# Reading an antibody interface on a VOC domain-containing protein

A glutamine near the end of a target helix sits where the two chains of this antibody meet, and both reach it with hydrogen bonds. The target is a VOC domain-containing protein, and the binder is an Fv made of heavy and light variable domains. Every structure and binding outcome here is a computed prediction, with no measurement behind it.

Target sequence: MVVHTILYVADQKKSRDFYGALLGLDPVLDVPGMTEFKLSESHTLGLMPEAGIKRLLGDKIADPTKTNGIARAELYLHVENPDTMFAEALQLGARELSPVLERNWGDRAGYVLDFDGHVLAFSS

Starting design: VH: QVQLVQSGAEVKKPGASVKVSCKASGYLFGYRRYNWMRQAPGQGLEWMGWILRAMQAITYADKFQGRVTFTLDTSISTAYMELSRLRSDDTAVYYCARKDVSINTPYKVYWGQGTLVTVSS VL: DVVMTQSPLSLPVTLGQPASISCRSSQSLELSPGINYLHWYLQKPGQSPQLLIYLASNRASGVPDRFSGSGSGTDFTLKISRVEAEDVGVYYCMQTLHDPYTFGQGTKLEIK

Here is the predicted structure of the unmutated complex.
């Protein structure tokens, strides 16, 4: 099975640049309306403008531009060095939510918020 | 392996401009910050600013604002620093440096070999 | 601008002995608990600077384990457990939290 995780973003170019730098990847697709990064053979991260998804789905979806960045999704990323990635995400303009700490489920994890309210966790 | 190769030494007169190039080998040219530093003879390091193509982001240290311009040419993977209205106290070795940090890349900072710019009348 | 103050500025050391360099910043370099945007560089004679320690305490790839960094907030230390001949050069601390980024004055390490 192939999975695409699609994040709705206000500024496709800004988010492309953030995720490209953070992931250390060039996008495999980058056209108006969609940017895609191949995370693995079976998982692609996509970035879609909020206005595009609202236009596609119409009145049955609440307007993503009006959420004030209320978080609805999280990428929980297992990484070799969560401290380094947490620090880099902050320097790329992400907002700190919780420091890198031992968590009660056994991981060491820190949390940041992207420009659109998507949570990123860096865990080991 | 990333390697940064800078243009050769230059001798300039006061009032002129100089443009130093920094050619990057390797990958991810547009997703990394290119910092510029300088070091006057016998002195310490001074940060001049950075440029990142990915966010169209440029920061100039206030001291150089209005005299320095950073540009990138992605077709040849080359960063440029241009300093105008040169004065004798601009004599220094100029360095470019690139920080590589990502999920797939260990934390590294690559430095060019330096470019001596001498400003004398 | 954040002022980075190194001590000592000149450090003569006997081969095989430990060395310690202090770096103090005029503002905190800790954005999040345990995350300090302070780095150490060595510039050997005639060479470009090379990264030794990043984020206060992490050794860069290829750096011998005799080098260690510690500290948080405004006070940081670089230690060399046993100085070797190739350690000669000027050591700089650098902060990358506050704009503009700033370096310490440098500490010249020499074998006496």
């Amino acid at each position: 099975m192939v999975v695409h995780t699609i994040l709705y973003v206000a500024d496709q170019k800004k988010s492309r640049d953030f995720y490209g730098a953070l992931l250390g990847l060039d996008p495999v697709l980058d056209v108006p309306g969609m940017t895609e990064f191949k995370l693995s053979e079976s998982h692609t991260l996509g970035l879609m403008p909020e206005a595009g998804i609202k236009r596609l789905l119409g009145d049955k979806i609440a307007d993503p531009t009006k959420t004030n960045g209320i978080a609805r999704a999280e990428l929980y990323l297992h990484v070799e060095n969560p401290d380094t990635m947490f620090a880099e995400a902050l320097q790329l303009g992400a907002r700190e939510l919780s420091p890198v700490l031992e968590r009660n489920w056994g991981d060491r994890a820190g949390y940041v918020l992207d420009f659109d309210g998507h949570v990123l966790a860096f865990s080991s | 392996q990333v390697q940064l190769v800078q243009s050769g030494a230059e001798v300039k007169k006061p009032g002129a401009s100089v443009k130093v190039s920094c050619k990057a080998s390797g990958y991810l040219f547009g997703y990394r910050r290119y910092n510029w530093m300088r070091q006057a003879p016998g002195q310490g390091l001074e940060w001049m600013g950075w440029i990142l193509r990915a966010m169209q982001a440029i920061t100039y240290a206030d001291k150089f604002q209005g005299r320095v311009t950073f540009t990138l040419d992605t077709s040849i993977s080359t960063a440029y620093m241009e300093l105008s209205r040169l004065r004798s106290d601009d004599t220094a070795v100029y360095y470019c440096a690139r920080k590589d940090v990502s999920i797939n890349t260990p934390y590294k900072v690559y430095w060019g070999q330096g470019t001596l710019v001498t400003v004398s009348s | 601008d954040v002022v980075m103050t190194q001590s000592p500025l000149s450090l003569p050391v006997t081969l095989g002995q430990p060395a310690s360099i202090s770096c103090r910043s005029s503002q905190s370099l800790e954005l999040s608990p345990g995350i300090n945007y302070l780095h150490w560089y060595l510039q050997k004679p005639g060479q470009s600077p090379q990264l030794l320690i990043y984020l206060a305490s992490n050794r860069a790839s290829g750096v011998p384990d005799r080098f260690s960094g510690s500290g948080s907030g405004t006070d940081f230390t670089l230690k060399i457990s046993r100085v070797e001949a190739e350690d000669v050069g000027v050591y700089y601390c650098m902060q990358t939290l506050h704009d503009p980024y700033t370096f310490g004055q440098g500490t010249k390490l020499e074998i006496k």

Residues are numbered sequentially along each chain, without an antibody numbering scheme. The glutamine is target Q91. The light chain lies along its helix, around target F86, A87 and L90, while the heavy chain touches target E88 and a separate helix and loop running from target D17 to P27. Each step makes one substitution in the best design so far and is compared with that design.

## 1. Light N58Y

Light N58, in CDR-L2, only grazes target N81. In which direction does a tyrosine here push binding?

Upward, the prediction says. Light Y58 rests against target N81 and D83 and forms a hydrogen bond to D83. The larger side chain probably spans a gap that asparagine leaves open. Light N58Y is carried forward.

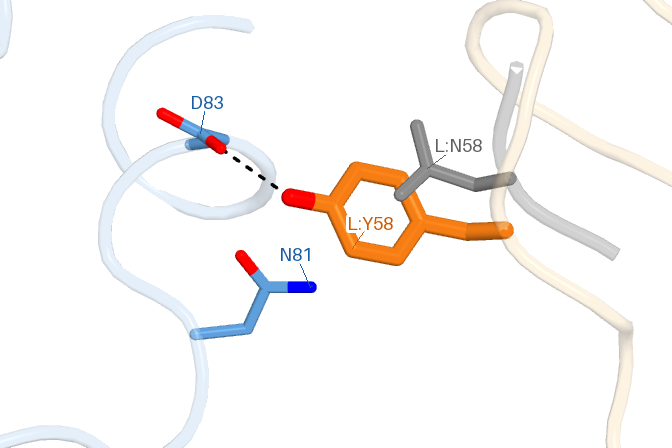
Light N58Y beside target N81 and D83, with the old side chain in gray, the new one in orange and target residues in blue. Only one of the repeated predictions is pictured each time, with dashes for its possible hydrogen bonds; some don't hold up in repeat predictions, and the text doesn't count them.

## 2. Heavy R33T

Heavy R33, in CDR-H1, donates a hydrogen bond to the backbone of target Q91. With threonine in its place, would you class binding as increased, decreased or unchanged?

Predicted binding is essentially unchanged. Heavy T33 makes no lasting contact with the target, which suggests that the arginine's bond adds little overall. Such a bond can be worth scarcely more than the bonds to water it replaces. The best design so far keeps R33.

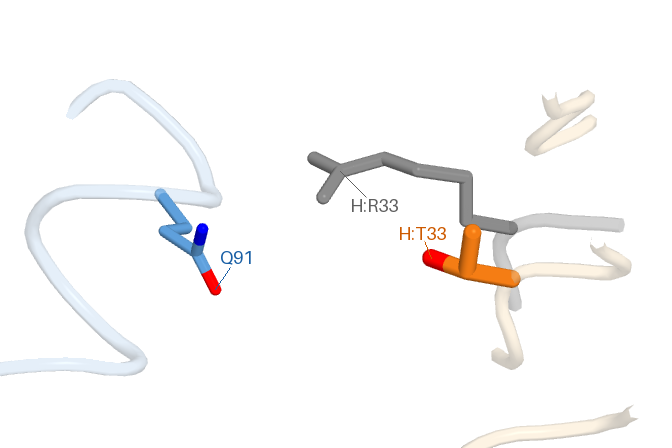
Heavy R33T beside target Q91.

## 3. Heavy S102R

Heavy S102, in CDR-H3, brushes target A21, L22, L23, G24 and M85. Can you tell whether arginine here damages the interface?

Yes, binding is predicted to suffer badly. The variant cannot be placed on the target with confidence, so there are no new contacts to read. A small residue with close neighbours may simply have no room to grow into a long, charged one. The substitution is dropped.

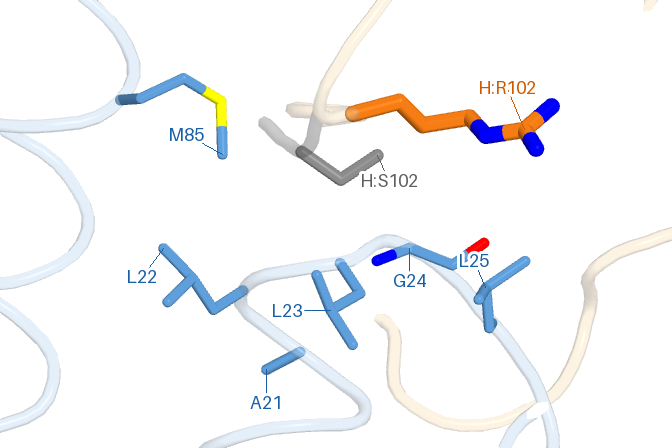
Heavy S102R with target A21, L22, L23, G24, L25 and M85.

## 4. Heavy L28F

Heavy L28, in CDR-H1, lies against the target loop at G24, L25 and D26. Is phenylalanine a favourable change?

It is predicted to be about neutral. Heavy F28 holds no steady contact with the target, yet losing the leucine's packing has no clear cost. This patch may contribute little, though the contacts alone do not settle why. Leucine stays.

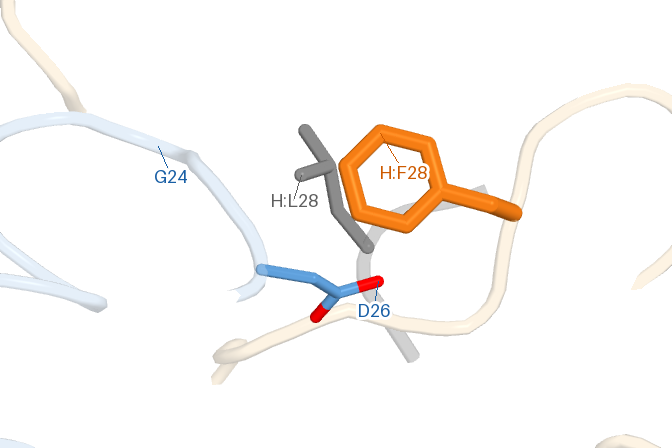
Heavy L28F near target G24 and D26, with the old binder laid onto the new pose.

## 5. Heavy N104P

Consider proline in place of heavy N104, a CDR-H3 residue that hydrogen-bonds to the backbone of target L23. Does it raise, lower or preserve binding?

It lowers predicted binding sharply, and no reliable bound arrangement emerges. Proline removes the side-chain amide, lacks a backbone NH and restricts the loop's shape. Any of these could be responsible, and this one variant cannot separate them. Asparagine is retained.

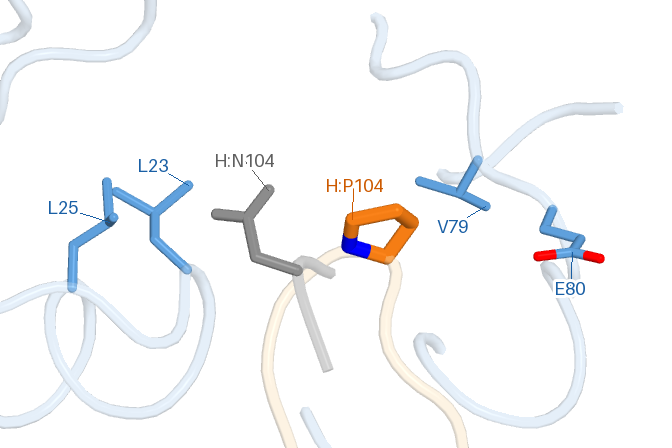
Heavy N104P near target L23, L25, V79 and E80, with the variant laid onto the earlier design's pose.

## 6. Heavy S102G

Heavy S102 is still in glancing contact with target A21 through G24 and with M85. Which way does binding move if it becomes glycine?

It moves up in the prediction. Heavy G102 itself only skims target L22, L23, G24 and M85, and the notable change is next door. Heavy I103 switches its backbone-to-backbone hydrogen bond from target L22 to L23 and gives up its packing against target V79 and M85.

With no side chain and more backbone freedom, glycine plausibly lets CDR-H3 settle more comfortably along the target's main chain. Heavy S102G joins light N58Y in the best design so far.

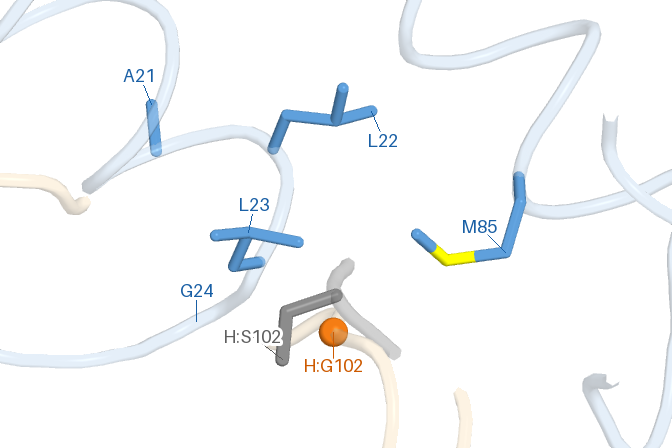
Heavy S102G with target A21, L22, L23, G24 and M85.

## 7. Heavy G102M

Heavy G102 now sits lightly against target L22, L23, G24 and M85. Does methionine leave binding increased, decreased or unchanged?

Predicted binding is greatly decreased. Heavy M102 presses on target G24, heavy Y31 gains contact with target D26, and heavy I103 regains target V79 and M85. However, the backbone bond from heavy I103 to target L23 disappears, as does the packing of light Y58 against target N81.

The added packing apparently cannot make up for a disturbed loop. Since uncharged methionine and charged arginine both fare poorly, size is the likeliest shared problem. Glycine stays.

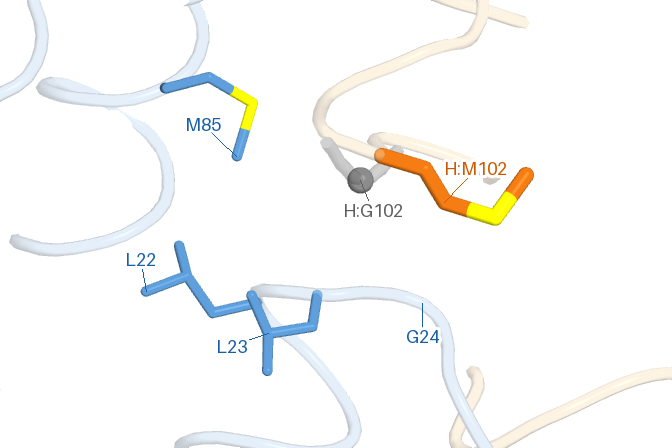
Heavy G102M with target L22, L23, G24 and M85.

## 8. Heavy K99R

Heavy K99, in CDR-H3, forms a salt bridge with target E88 and a hydrogen bond to target Q91. Would arginine harm the interface?

No, binding is expected to hold. Heavy R99 keeps the salt bridge and loses the bond to target Q91. Either positive side chain seems able to partner the glutamate, and the hydrogen bond looks dispensable. With no clear gain, lysine remains.

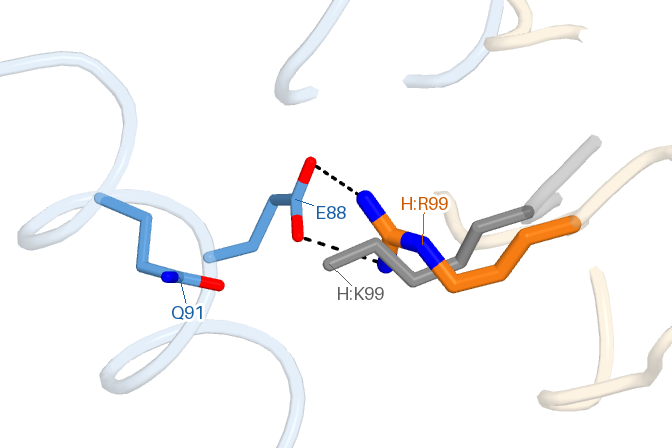
Heavy K99R beside target E88 and Q91.

## 9. Heavy Q56D

Heavy Q56, in CDR-H2, makes only marginal contact with target D17. Could you say whether aspartate is favourable here?

Yes, it is predicted to be favourable. Heavy D56 forms a salt bridge with target K13, and neighbouring heavy M55 gains packing against target L92. An acid near target D17 might seem a poor match, but the partner it finds is the lysine a helical turn away. That pairing probably drives the gain, and heavy Q56D is carried forward.

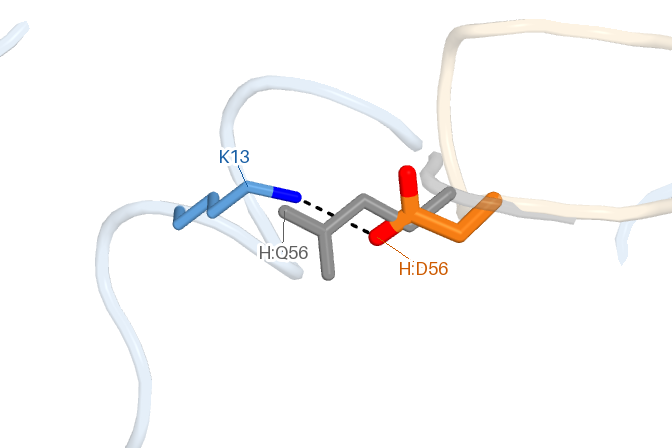
Heavy Q56D beside target K13.

## 10. Heavy D56R

Now take heavy D56, paired with target K13, and make it arginine. Is binding raised, lowered or preserved?

Computed binding is lowered. Heavy R56 finds no stable partner, and heavy M55 loses target L92. A close approach between the like charges of heavy R53 and target R16 also goes, without rescuing the variant. Aspartate outranks both glutamine and arginine, which fits a preference for negative charge opposite target K13. Aspartate is kept.

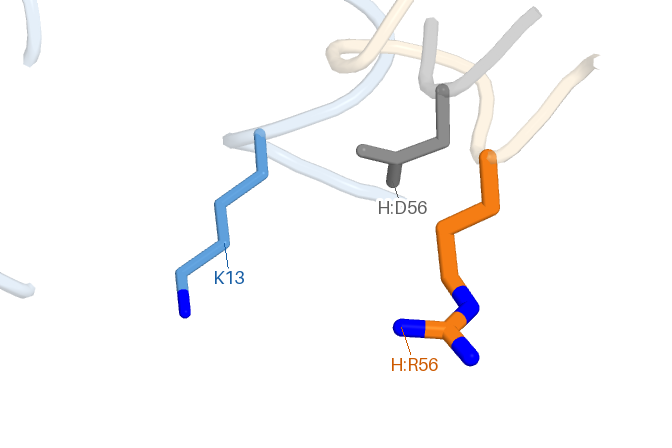
Heavy D56R beside target K13.

## 11. Heavy A54R

Heavy A54, also in CDR-H2, is tucked against target D17. In which direction does arginine send binding?

Downward, according to the prediction. Although the charges are opposite, heavy R54 forms no salt bridge with target D17, nor any other persistent contact. Heavy M55 also loses its backbone hydrogen bond to target D17 and its packing against target D17 and F115. The long side chain likely does not fit where alanine does and displaces the loop. Alanine remains.

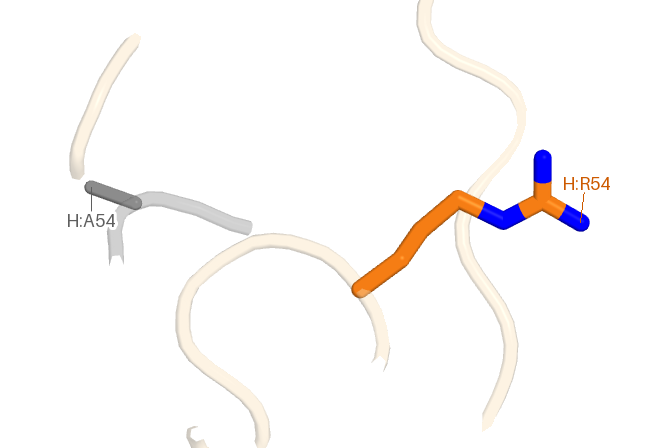
Heavy A54R, with the old binder laid onto the new pose and no target residue close enough to be drawn.

## 12. Light Y58F

Light Y58 rests on target N81 and D83 and hydrogen-bonds to D83. How would you classify binding with phenylalanine here: increased, decreased or unchanged?

It is about unchanged in the model. Light F58 keeps the packing without the hydrogen bond, while light Y54 gains a bond to target N81. The ring probably accounts for most of the benefit in step 1, although the new bond could be masking a cost of losing the hydroxyl. The best design so far retains tyrosine.

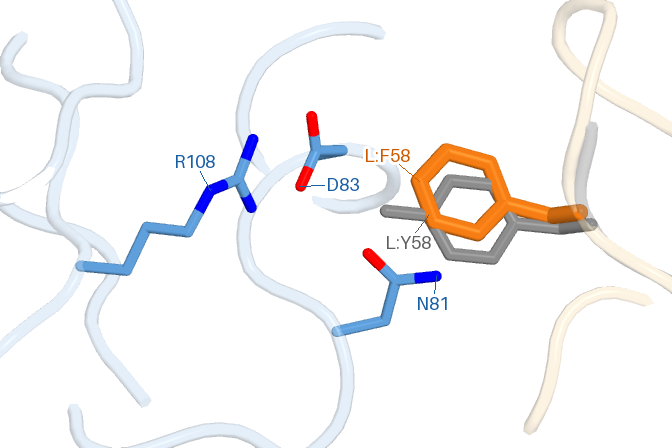
Light Y58F with target N81, D83 and R108.

## 13. Light L55N

Light L55, in CDR-L2, sits against target A87. Does changing it to asparagine damage the interface?

Yes, predicted binding suffers severely. Light N55 loses target A87 and merely brushes target T84. Light Y54 again gains a bond to target N81, which does not offset the loss. Asparagine is near leucine in size but polar, so the likely cause is the loss of nonpolar cover over the alanine's methyl group. Leucine stays.

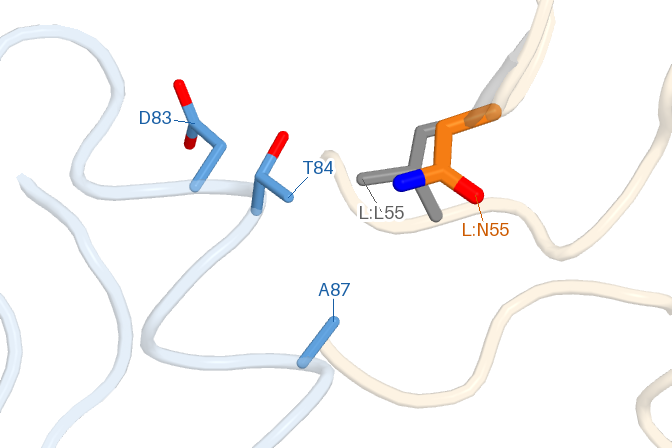
Light L55N with target D83, T84 and A87.

## 14. Heavy R33L

Heavy R33 still bonds to the backbone of target Q91. Would you call leucine a favourable replacement?

No, it is predicted to be unfavourable. Heavy L33 has no consistent target contact, and the losses spread. Heavy L28 leaves target L25, heavy A54 leaves target D17, and heavy M55 loses its backbone bond to that same aspartate.

Threonine gives up the bond to target Q91 at no clear cost in step 2, so that loss alone is an unlikely explanation. Leucine may instead unsettle CDR-H1 and CDR-H2, though the two substitutions are made in different backgrounds. Arginine is retained.

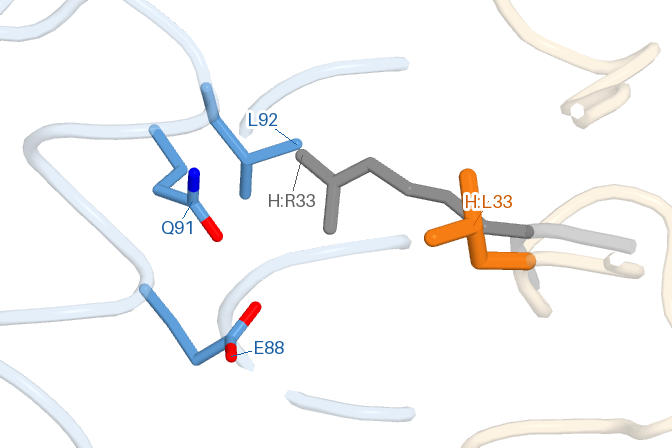
Heavy R33L with target E88, Q91 and L92.

## The resulting design

The best design overall is the one from step 9, combining heavy S102G/Q56D with light N58Y. It is predicted to bind far better than the start, and its interface is modelled with confidence.

Final design: VH: QVQLVQSGAEVKKPGASVKVSCKASGYLFGYRRYNWMRQAPGQGLEWMGWILRAMDAITYADKFQGRVTFTLDTSISTAYMELSRLRSDDTAVYYCARKDVGINTPYKVYWGQGTLVTVSS VL: DVVMTQSPLSLPVTLGQPASISCRSSQSLELSPGINYLHWYLQKPGQSPQLLIYLASYRASGVPDRFSGSGSGTDFTLKISRVEAEDVGVYYCMQTLHDPYTFGQGTKLEIK

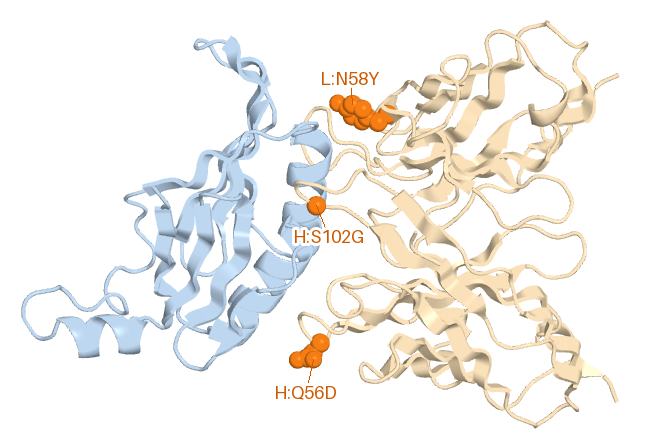
The whole final complex, with the target in pale blue, the binder in pale orange and the side chains that differ from the start as orange spheres.

## What this target wants from a binder

Along the helix bearing target Q91, the predictions favour a nonpolar side chain at light 55, over target A87, and an aromatic ring at light 58, against target N81 and D83. Lysine and arginine serve about equally at heavy 99, opposite target E88. Light L31, S32, I35, Y37 and T96 also line this helix in the model, although no step tests them.

Across the rest of the site, the predictions favour glycine at heavy 102, with the heavy I103 backbone paired to target L23, and an acid at heavy 56, facing target K13. They also favour a small residue at heavy 54, which appears to keep heavy M55 seated against target D17 and F115.

The changes they disfavour are bulk at heavy 102, proline at heavy 104, arginine at heavy 54 or 56, leucine at heavy 33 and a polar amide at light 55. Above all, they favour side chains that suit the facing surface while leaving their neighbours' backbone hydrogen bonds to target L23 and D17 intact.